# An antibody interface on glutaredoxin

A phenylalanine near the start of a glutaredoxin helix stood at the centre of this site, with loops from both chains of an antibody Fv gathered around its ring.

Glutaredoxin target: MAVMQQIQAEVDRYPLVLFMKGTPQYPMCGFSSRAVQALMAAGAVTLRTVNVLEEPEIRANLPRFSNLPTFPQLFINGELIGGCDIVMELFESGELKRIVEEATQG

Starting Fv: VH: QVQLVQSGAEVKKPGASVKVSCKGSGYNFEYSLLHWVRQAPGQRLEWIGEIFVAKANPKYNQKFKGRVTLTVDISASTAYMELSSLRSEDTAVYYCARTTGIIPFPIWGQGTLVTVSS VL: DVVMTQSPLSLPVTPGEPASISCRSSQSFDDDTEDRVPNWYLQKPGQSPQLLIYGVSNRASGVPDRFSGSGSGTDFTLKISRVEAEDVGVYYCMQAIHFPYTFGQGTKVEIK

Structure prediction before any mutation:
């Protein structure tokens, strides 16, 4: 229960939250690397990242919270957007830039 | 149609550098992830590194630490791989390739033979 | 580095017969990524590699259904149900989960 409240607090506090393996500087998985790099390239200057390799309770419980079994996971304004496949699809179409701009407007 | 077209073959002496180009067409070059892979004669394919074009942000195979530089020219839709301090062991065909979503390397360039000989 | 080890390294085949290529990784992959390895490539003589299978068993666009992939954990297999003359070349398995990305040694398939 405490970890579910922690996850909820993370996704509610920040407009863009990426749960990933590693950090933006040192991603530990090719999928996490692609997702964080696409977001940065799309202008996600206020991106909150959570390194699930350093947060084992979050890693174990995020799939139940989100109904997505894989990492990375992108949340925007508290709602799951998707994993690496969705992020890369949005990036390659140019749509990710628009979504990031709208979420961080102001 | 999506294409990657590479520069022509190069002959270099040991200690020199080589810069191979890879021009992308038929897709949005800026919003793409490019890879470089080489294959020495009779050897396996070897991943050199990748670059996220929009930020010119490369990641390298540590085996090539300090000798490889990946760059891009977005206005020319062209990526470059420069390999310095060449040795005879660097004789290989060098490929660029792109990832589409999570699908690894569905699109490859034609390859560039780099020969390093005295 | 994750080492990908193929067997056999040379595979002479008779056209119309099945063929099977094994690939083993030096380490297992996390449950939340295991269905995204391996990938399989064919390099025909004088050509660039071409993607056949990605994420264990997904055929790339235009790849005939005589090619299939399977496996889990550290043990993976590419099968060709009926080898055709155009299938000659070197087959590579590959992982793109951990940096650096790595390929197997290759399996040379040729008509005997």
């Amino acid at each position: 229960m405490a970890v579910m409240q922690q996850i909820q607090a993370e996704v509610d506090r920040y407009p863009l939250v990426l749960f990933m393996k590693g950090t933006p500087q040192y991603p530990m998985c090719g999928f996490s690397s692609r997702a964080v790099q696409a977001l940065m390239a799309a202008g996600a200057v206020t991106l909150r990242t959570v390194n699930v390799l350093e947060e084992p309770e979050i890693r174990a419980n995020l799939p139940r919270f989100s109904n997505l079994p894989t990492f990375p996971q992108l949340f925007i304004n508290g709602e799951l957007i998707g994993g690496c496949d969705i992020v890369m699809e949005l990036f390659e179409s140019g749509e990710l830039k628009r979504i990031v701009e709208e979420a961080t407007q102001g | 149609q999506v294409q990657l077209v590479q520069s022509g073959a190069e002959v270099k002496k040991p200690g020199a550098s080589v810069k191979v180009s890879c021009k992308g067409s038929g897709y949005n070059f800026e919003y793409s992830l490019l890879h470089w892979v080489r294959q020495a004669p009779g050897q396996r394919l070897e991943w050199i590194g990748e670059i996220f074009v929009a930020k010119a942000n490369p990641k390298y195979n540590q085996k090539f630490k300090g000798r490889v530089t990946l760059t891009v020219d977005i206005s020319a839709s062209t990526a470059y791989m420069e390999l310095s301090s060449l040795r005879s062991e660097d004789t290989a065909v060098y490929y660029c390739a792109r990832t589409t979503g999570i699908i690894p390397f569905p699109i490859w360039g034609q390859g560039t033979l780099v020969t390093v000989s005295s | 580095d994750v080492v990908m080890t193929q067997s056999p390294l040379s595979l002479p085949v008779t056209p119309g017969e099945p063929a099977s290529i094994s690939c083993r990784s030096s380490q297992s992959f996390d449950d939340d990524t295991e269905d995204r390895v391996p990938n399989w490539y064919l390099q025909k003589p004088g050509q660039s590699p071409q993607l056949l299978i990605y994420g264990v068993s997904n055929r790339a666009s235009g790849v005939p259904d005589r090619f299939s992939g399977s496996g889990s954990g550290t043990d993976f297999t590419l099968k060709i149900s009926r080898v055709e003359a155009e299938d000659v070349g070197v087959y590579y398995c590959m992982q793109a989960i951990h940096f650096p990305y790595t390929f197997g040694q290759g399996t040379k398939v040729e008509i005997k």

Every structure and effect described here was predicted by a structural model and remains plausible but unverified. Each mutant was compared with the template, the best design up to that point. Numbering runs sequentially along each chain rather than following an antibody scheme. Antibody residues are labelled heavy-chain or light-chain, and unlabelled numbered residues belong to the target.

## The helical face and the first light-chain loop

The first mutant combined heavy-chain Tyr31→Leu with light-chain Arg36→Val. The tyrosine had rested against target Phe91 and Gly94, and the arginine against the central Phe31. This variant was predicted to bind about as strongly as the template. Leucine met Phe91 and Glu92, while valine made no lasting contact. Nearby light-chain residues engaged Phe31, Phe71 and Gly83, perhaps compensating.

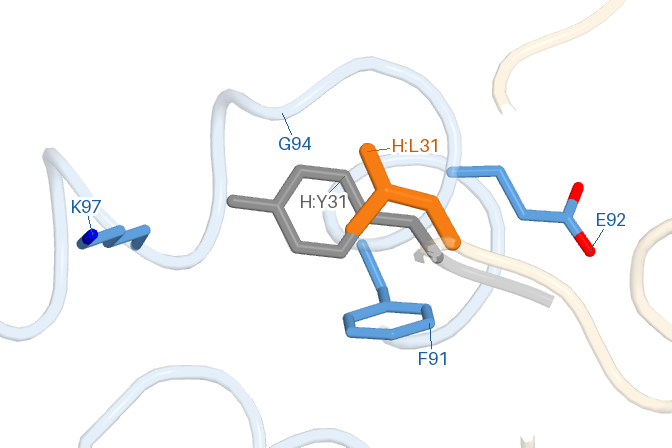
Heavy-chain Tyr31→Leu is shown near Phe91, Glu92 and Gly94, with the old side chain gray, the new one orange and target residues blue. Dashes in these pictures mark polar contacts in a single prediction; the text follows the consensus of the predictions, so the two can differ.

Light-chain Asp30→Gln replaced an acid that formed salt bridges with Lys21 and Arg59. The prediction classed it as affinity-neutral. Glutamine hydrogen-bonded to Arg59, and light-chain Asp32 gained a bond to the Phe71 backbone, so the lost charge appeared dispensable.

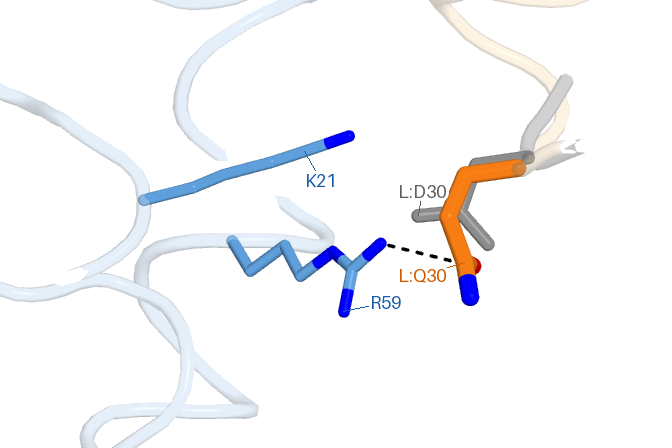
Light-chain Asp30→Gln is shown beside target Lys21 and Arg59.

Light-chain Asp32→Tyr altered the other acid paired with Lys21 and Arg59, while light-chain Arg36→Met altered a neighbour of Phe31. The mutant was a predicted regression from the template. Tyrosine lay against Pro69 and Thr70, and methionine stayed on Phe31. The lost salt bridges were the likelier cause, although neither change was tested alone.

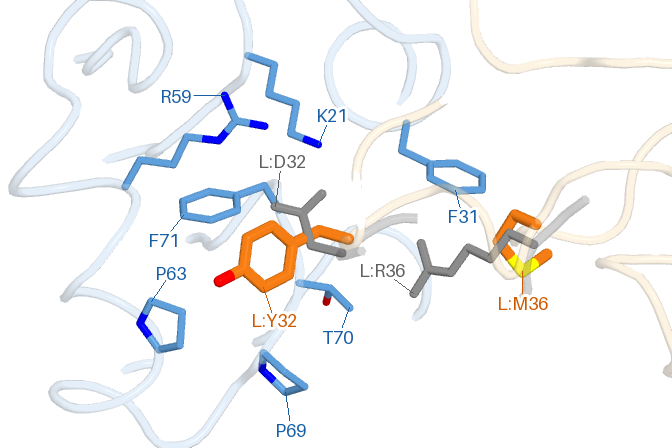
Light-chain Asp32→Tyr and Arg36→Met appear with target Lys21, Phe31, Arg59, Pro69 and Thr70.

## Around the central helix

Light-chain Phe99→Gln exchanged a ring that covered Gly30 and Ser33 for a polar amide. This variant was predicted to bind far less strongly. It could not be placed reliably on the target, leaving its contacts unknown. Small residues expose the backbone, and a flat, nonpolar ring may have suited that surface.

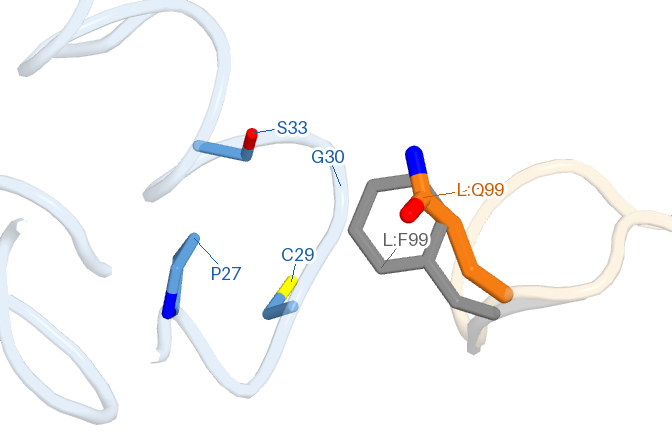
Light-chain Phe99→Gln is overlaid on the template's pose near target Gly30 and Ser33.

Heavy-chain Phe52→Val came with light-chain Tyr101→Arg. The phenylalanine had touched Arg34, Gln37, Ala38, Met88 and Phe91, whereas the tyrosine only grazed Gly30 and Arg34. The pair was predicted to be strongly affinity-reducing. No dependable binding geometry emerged. Valine may have left a cavity between the helices, or arginine may have repelled Arg34.

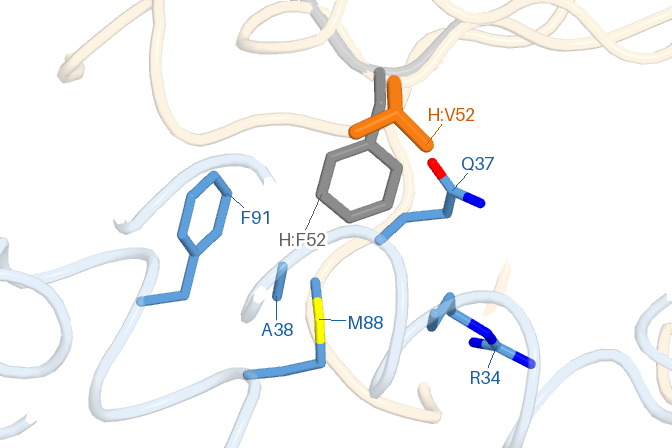
Heavy-chain Phe52→Val is overlaid on the template's pose among target Arg34, Gln37, Ala38, Met88 and Phe91.

Heavy-chain Thr100→Tyr and light-chain Arg36→Ile changed residues that had brushed Glu92 and leaned on Phe31, respectively. Modelled binding was essentially level with the template. Tyrosine hardly reached Glu92, and isoleucine had no stable partner. As with valine earlier, neighbouring light-chain residues picked up Phe31, Phe71 and Gly83, suggesting an adaptable loop.

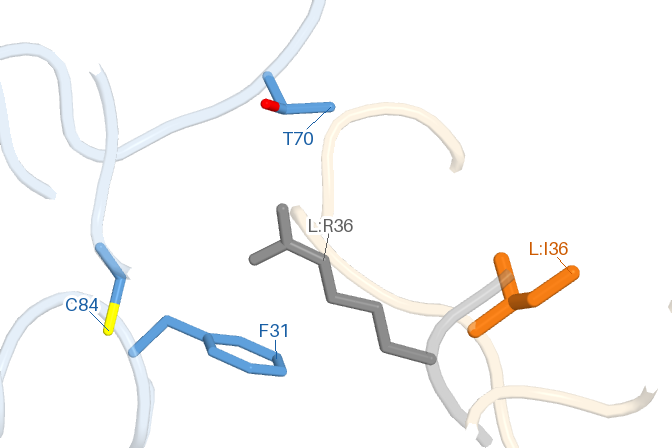
Light-chain Arg36→Ile is shown with target Phe31, Thr70 and Cys84.

Heavy-chain Thr99→Asn, at the fringe of Arg34 and Glu92, accompanied light-chain Phe99→His, over Gly30 and Ser33. This variant was expected to bind much more weakly. Its position on the target was uncertain. The earlier glutamine result suggested that histidine was too polar a substitute, though asparagine could have contributed.

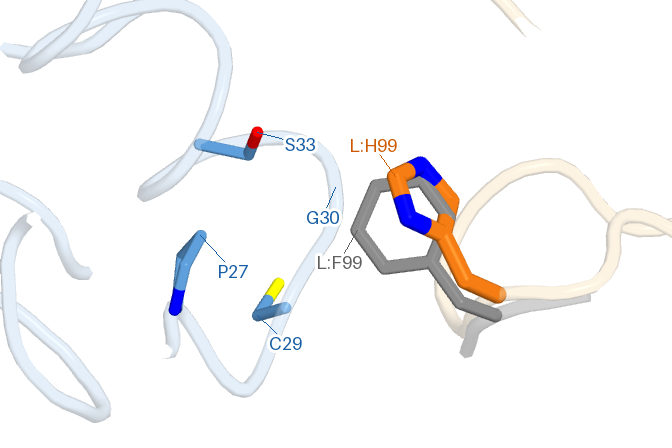
Light-chain Phe99→His is overlaid on the template's pose near target Cys29, Gly30 and Ser33.

## The heavy-chain loops across the helices

Heavy-chain Ser32→Gly removed a side chain that skimmed Phe91. Its computed classification was affinity-neutral. Glycine made no persistent contact, and heavy-chain Phe52 lost touch with Arg34 and Met88, which implied that those contacts mattered little.

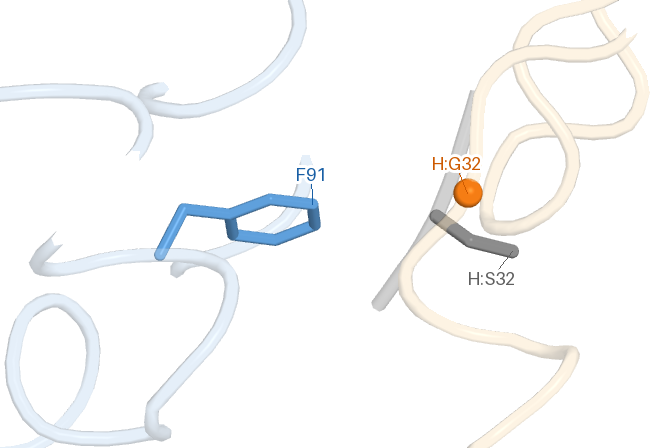
Heavy-chain Ser32→Gly is shown near target Phe91.

Heavy-chain Thr100→Leu and Gly101→Asn came together. Threonine had grazed Glu92, to which the glycine backbone was hydrogen-bonded. The prediction showed no real change from the template. Leucine remained peripheral, while asparagine kept the backbone bond and added bonds to Arg34 and Asp85. Heavy-chain Ile102 lost Cys84, however, possibly offsetting the gains.

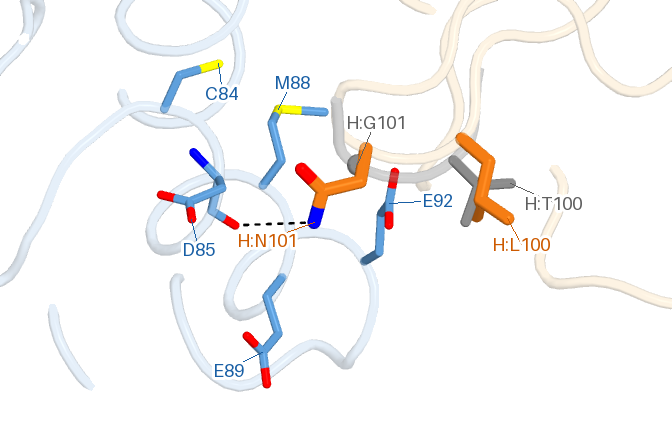
Heavy-chain Thr100→Leu and Gly101→Asn appear with target Cys84, Asp85, Met88 and Glu92.

Heavy-chain Phe52→His replaced the ring spanning Arg34, Gln37, Ala38, Met88 and Phe91. The variant was predicted to bind less strongly. Histidine retained Gln37, Ala38 and Phe91. Because the glycine mutant had shed the same Arg34 and Met88 contacts harmlessly, burying a more polar ring seemed the better explanation.

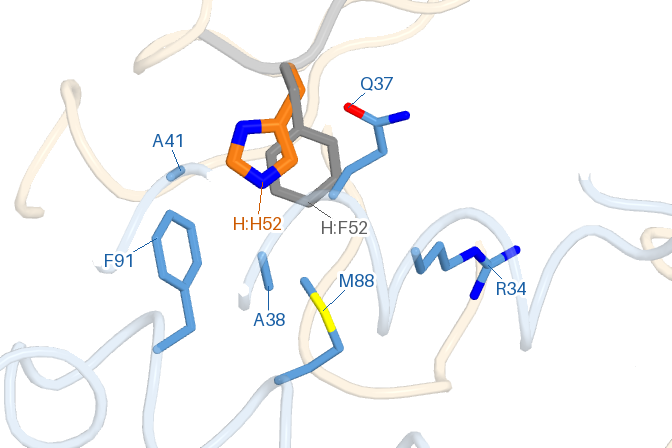
Heavy-chain Phe52→His is shown among target Arg34, Gln37, Ala38, Met88 and Phe91.

Heavy-chain Lys55→Leu changed a residue that had rested on Ala41. It was predicted to be strongly affinity-enhancing and became the template. Leucine covered Gln37, Met40 and Ala41. The heavy-chain Gly101 backbone gained a bond to Arg34, while heavy-chain Phe52 released Arg34 and Met88. A compact hydrophobic side chain probably fitted this largely nonpolar patch without the cost of stripping water from a charge.

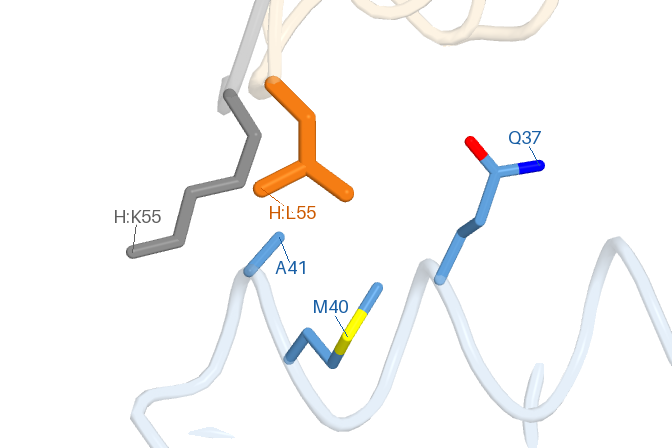
Heavy-chain Lys55→Leu is shown beside target Gln37, Met40 and Ala41.

On this template, heavy-chain Phe52→Tyr was paired with light-chain Arg36→Pro. The ring had contacted Gln37, Ala38 and Phe91, and the arginine Phe31. Predicted binding fell below the template's. Tyrosine touched Arg34 and Gln37 but left Ala38 and Phe91, and proline held no contact. The hydroxyl may have displaced the ring, or proline may have distorted its loop.

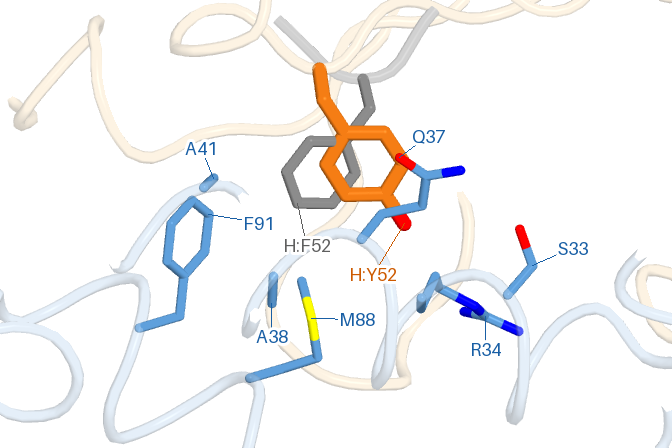
Heavy-chain Phe52→Tyr is shown with target Arg34, Gln37, Ala38 and Phe91.

## The two flanks of the site

Heavy-chain Leu33→Tyr and light-chain Thr33→Arg enlarged residues that had lain against Arg34 and just reached Lys21, respectively. This variant was expected to bind far less strongly. Tyrosine touched Arg34 and Met88 and bonded to the Ser33 backbone; arginine touched Phe31 and Thr70 and bonded to the Phe71 backbone. Meanwhile, heavy-chain Leu55 lost Gln37, and light-chain Asp32 lost Phe71 and its Arg59 salt bridge. The added bulk may have disrupted more useful interactions than it created.

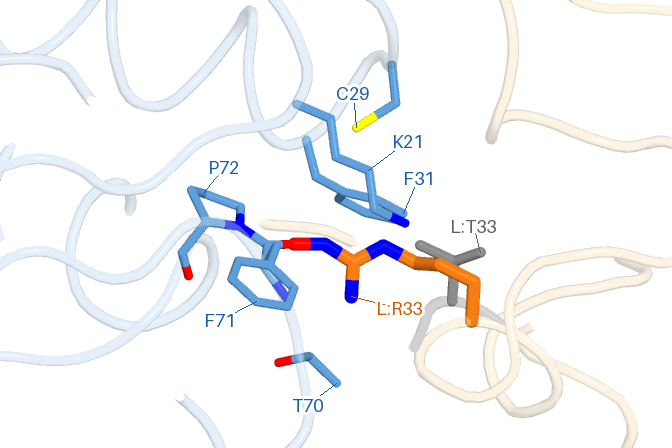
Light-chain Thr33→Arg is shown with target Lys21, Phe31, Thr70 and Phe71.

Heavy-chain Tyr31→Arg was combined with light-chain Asp30→Trp. In the template, tyrosine touched Phe91 and Glu92, and aspartate paired with Lys21 and Arg59. The mutant was classed as affinity-enhancing in the prediction, and both changes were carried forward. Arginine hydrogen-bonded to the Phe91 and Glu92 backbones and reached Gly94, plausibly because exposed carbonyls at a helix end welcome a positive donor. Tryptophan lay across Lys21, Met28, Cys29 and Leu53. This mutant alone could not separate their contributions.

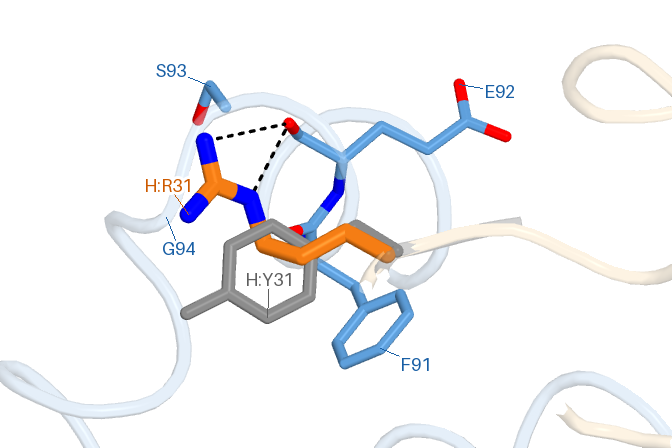
Heavy-chain Tyr31→Arg is shown beside target Phe91, Glu92, Ser93 and Gly94.

Heavy-chain Lys59→Tyr, at the edge of Pro27 and Ser33, accompanied light-chain Thr33→Tyr, at a position now touching Phe31. The result was a computed step back from the template. The heavy-chain tyrosine only brushed Pro27, while the light-chain one reached Phe31, Thr70 and Cys84. Light-chain Trp30 lost Lys21 and Met28, suggesting that the larger residue had rearranged the loop, although neither change was isolated.

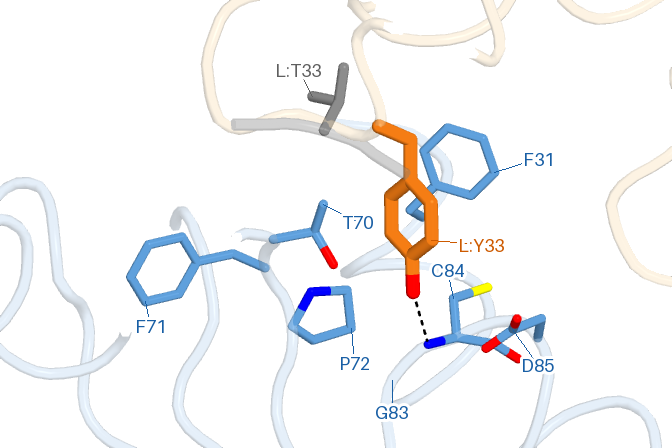
Light-chain Thr33→Tyr is shown with target Phe31, Thr70 and Cys84.

Light-chain Trp30→Asp restored the starting residue in place of the ring on Lys21, Met28, Cys29 and Leu53. The variant was predicted to bind about as strongly, and the template kept its tryptophan. Aspartate recovered the salt bridges to Lys21 and Arg59. Charge pairing and ring packing thus seemed interchangeable here, pointing to heavy-chain Arg31 as the source of the earlier gain.

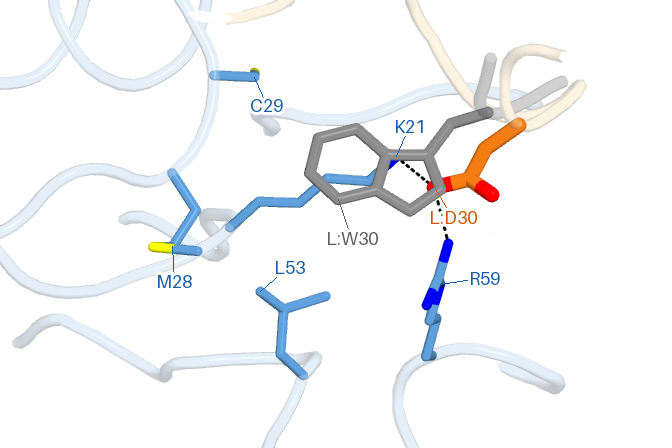
Light-chain Trp30→Asp is shown among target Lys21, Met28, Cys29, Leu53 and Arg59.

Light-chain Glu34→Lys reversed a charge. Glutamate had touched Phe31, Gly83 and Cys84 and bonded to the Cys84 and Asp85 backbones, close to the negative Asp85 side chain. The change was predicted to be affinity-neutral. Lysine found no steady partner, while light-chain Arg36 returned to Phe31. Relief of charge repulsion may have balanced the lost bonds.

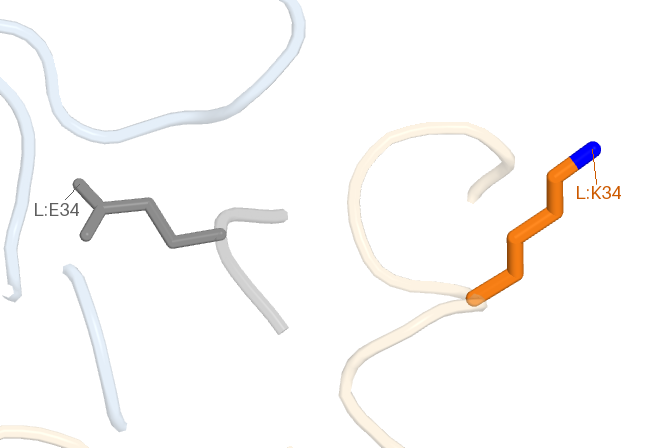
Light-chain Glu34→Lys is shown with the template overlaid on the new pose and no target residue near enough to draw.

Heavy-chain Leu55→Phe was paired with light-chain Asp35→Asn. Leucine had covered Gln37, Met40 and Ala41, and aspartate had touched Phe31. The mutant was a large predicted regression. Phenylalanine kept the leucine's partners, but asparagine left Phe31, and light-chain Trp30 lost Lys21, Met28 and Cys29. Either crowding by the ring or a shifted light-chain loop could have been responsible; the contacts did not settle it.

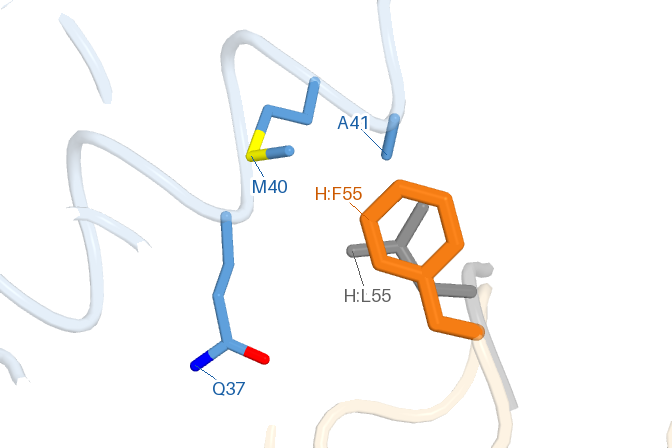
Heavy-chain Leu55→Phe is shown beside target Gln37, Met40 and Ala41.

## The whole interface

The best design carried heavy-chain Tyr31→Arg, heavy-chain Lys55→Leu and light-chain Asp30→Trp. It was predicted to bind far better than the start, with a confidently modelled interface.

Final Fv: VH: QVQLVQSGAEVKKPGASVKVSCKGSGYNFERSLLHWVRQAPGQRLEWIGEIFVALANPKYNQKFKGRVTLTVDISASTAYMELSSLRSEDTAVYYCARTTGIIPFPIWGQGTLVTVSS VL: DVVMTQSPLSLPVTPGEPASISCRSSQSFWDDTEDRVPNWYLQKPGQSPQLLIYGVSNRASGVPDRFSGSGSGTDFTLKISRVEAEDVGVYYCMQAIHFPYTFGQGTKVEIK

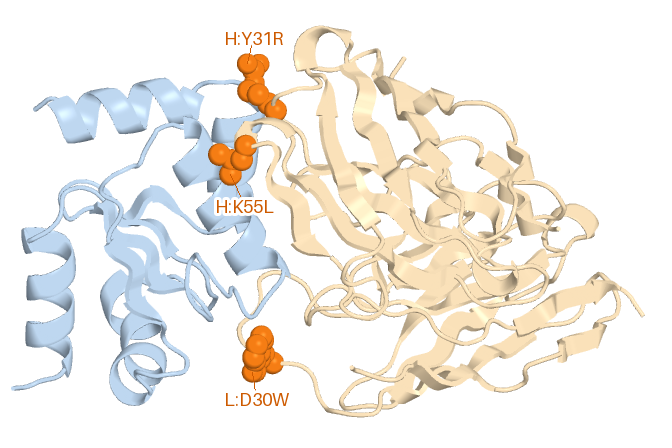
The final complex is shown with the target pale blue, the binder pale orange and side chains differing from the start as orange spheres.

The predictions favored phenylalanine at light-chain 99, over Gly30 and Ser33, and at heavy-chain 52, between Ala38 and Phe91. They preferred a compact hydrophobic leucine at heavy-chain 55 and an arginine at heavy-chain 31 to bond with the helix end. An acid at light-chain 32, facing Lys21 and Arg59, appeared worth keeping, whereas light-chain 30 accepted acidic, polar or aromatic residues. Heavy-chain Ile102 and light-chain Ile97 flanked the central Phe31 in both the starting and final designs but were never varied.

The predictions disfavored polar replacements for either phenylalanine. Less certainly, since the changes came in pairs, they also disfavored bulky residues at position 33 of either antibody chain and a ring at heavy-chain 55. They favored side chains matched to the local surface that left the neighbouring loops in place, and extra contacts alone were no guarantee of a gain.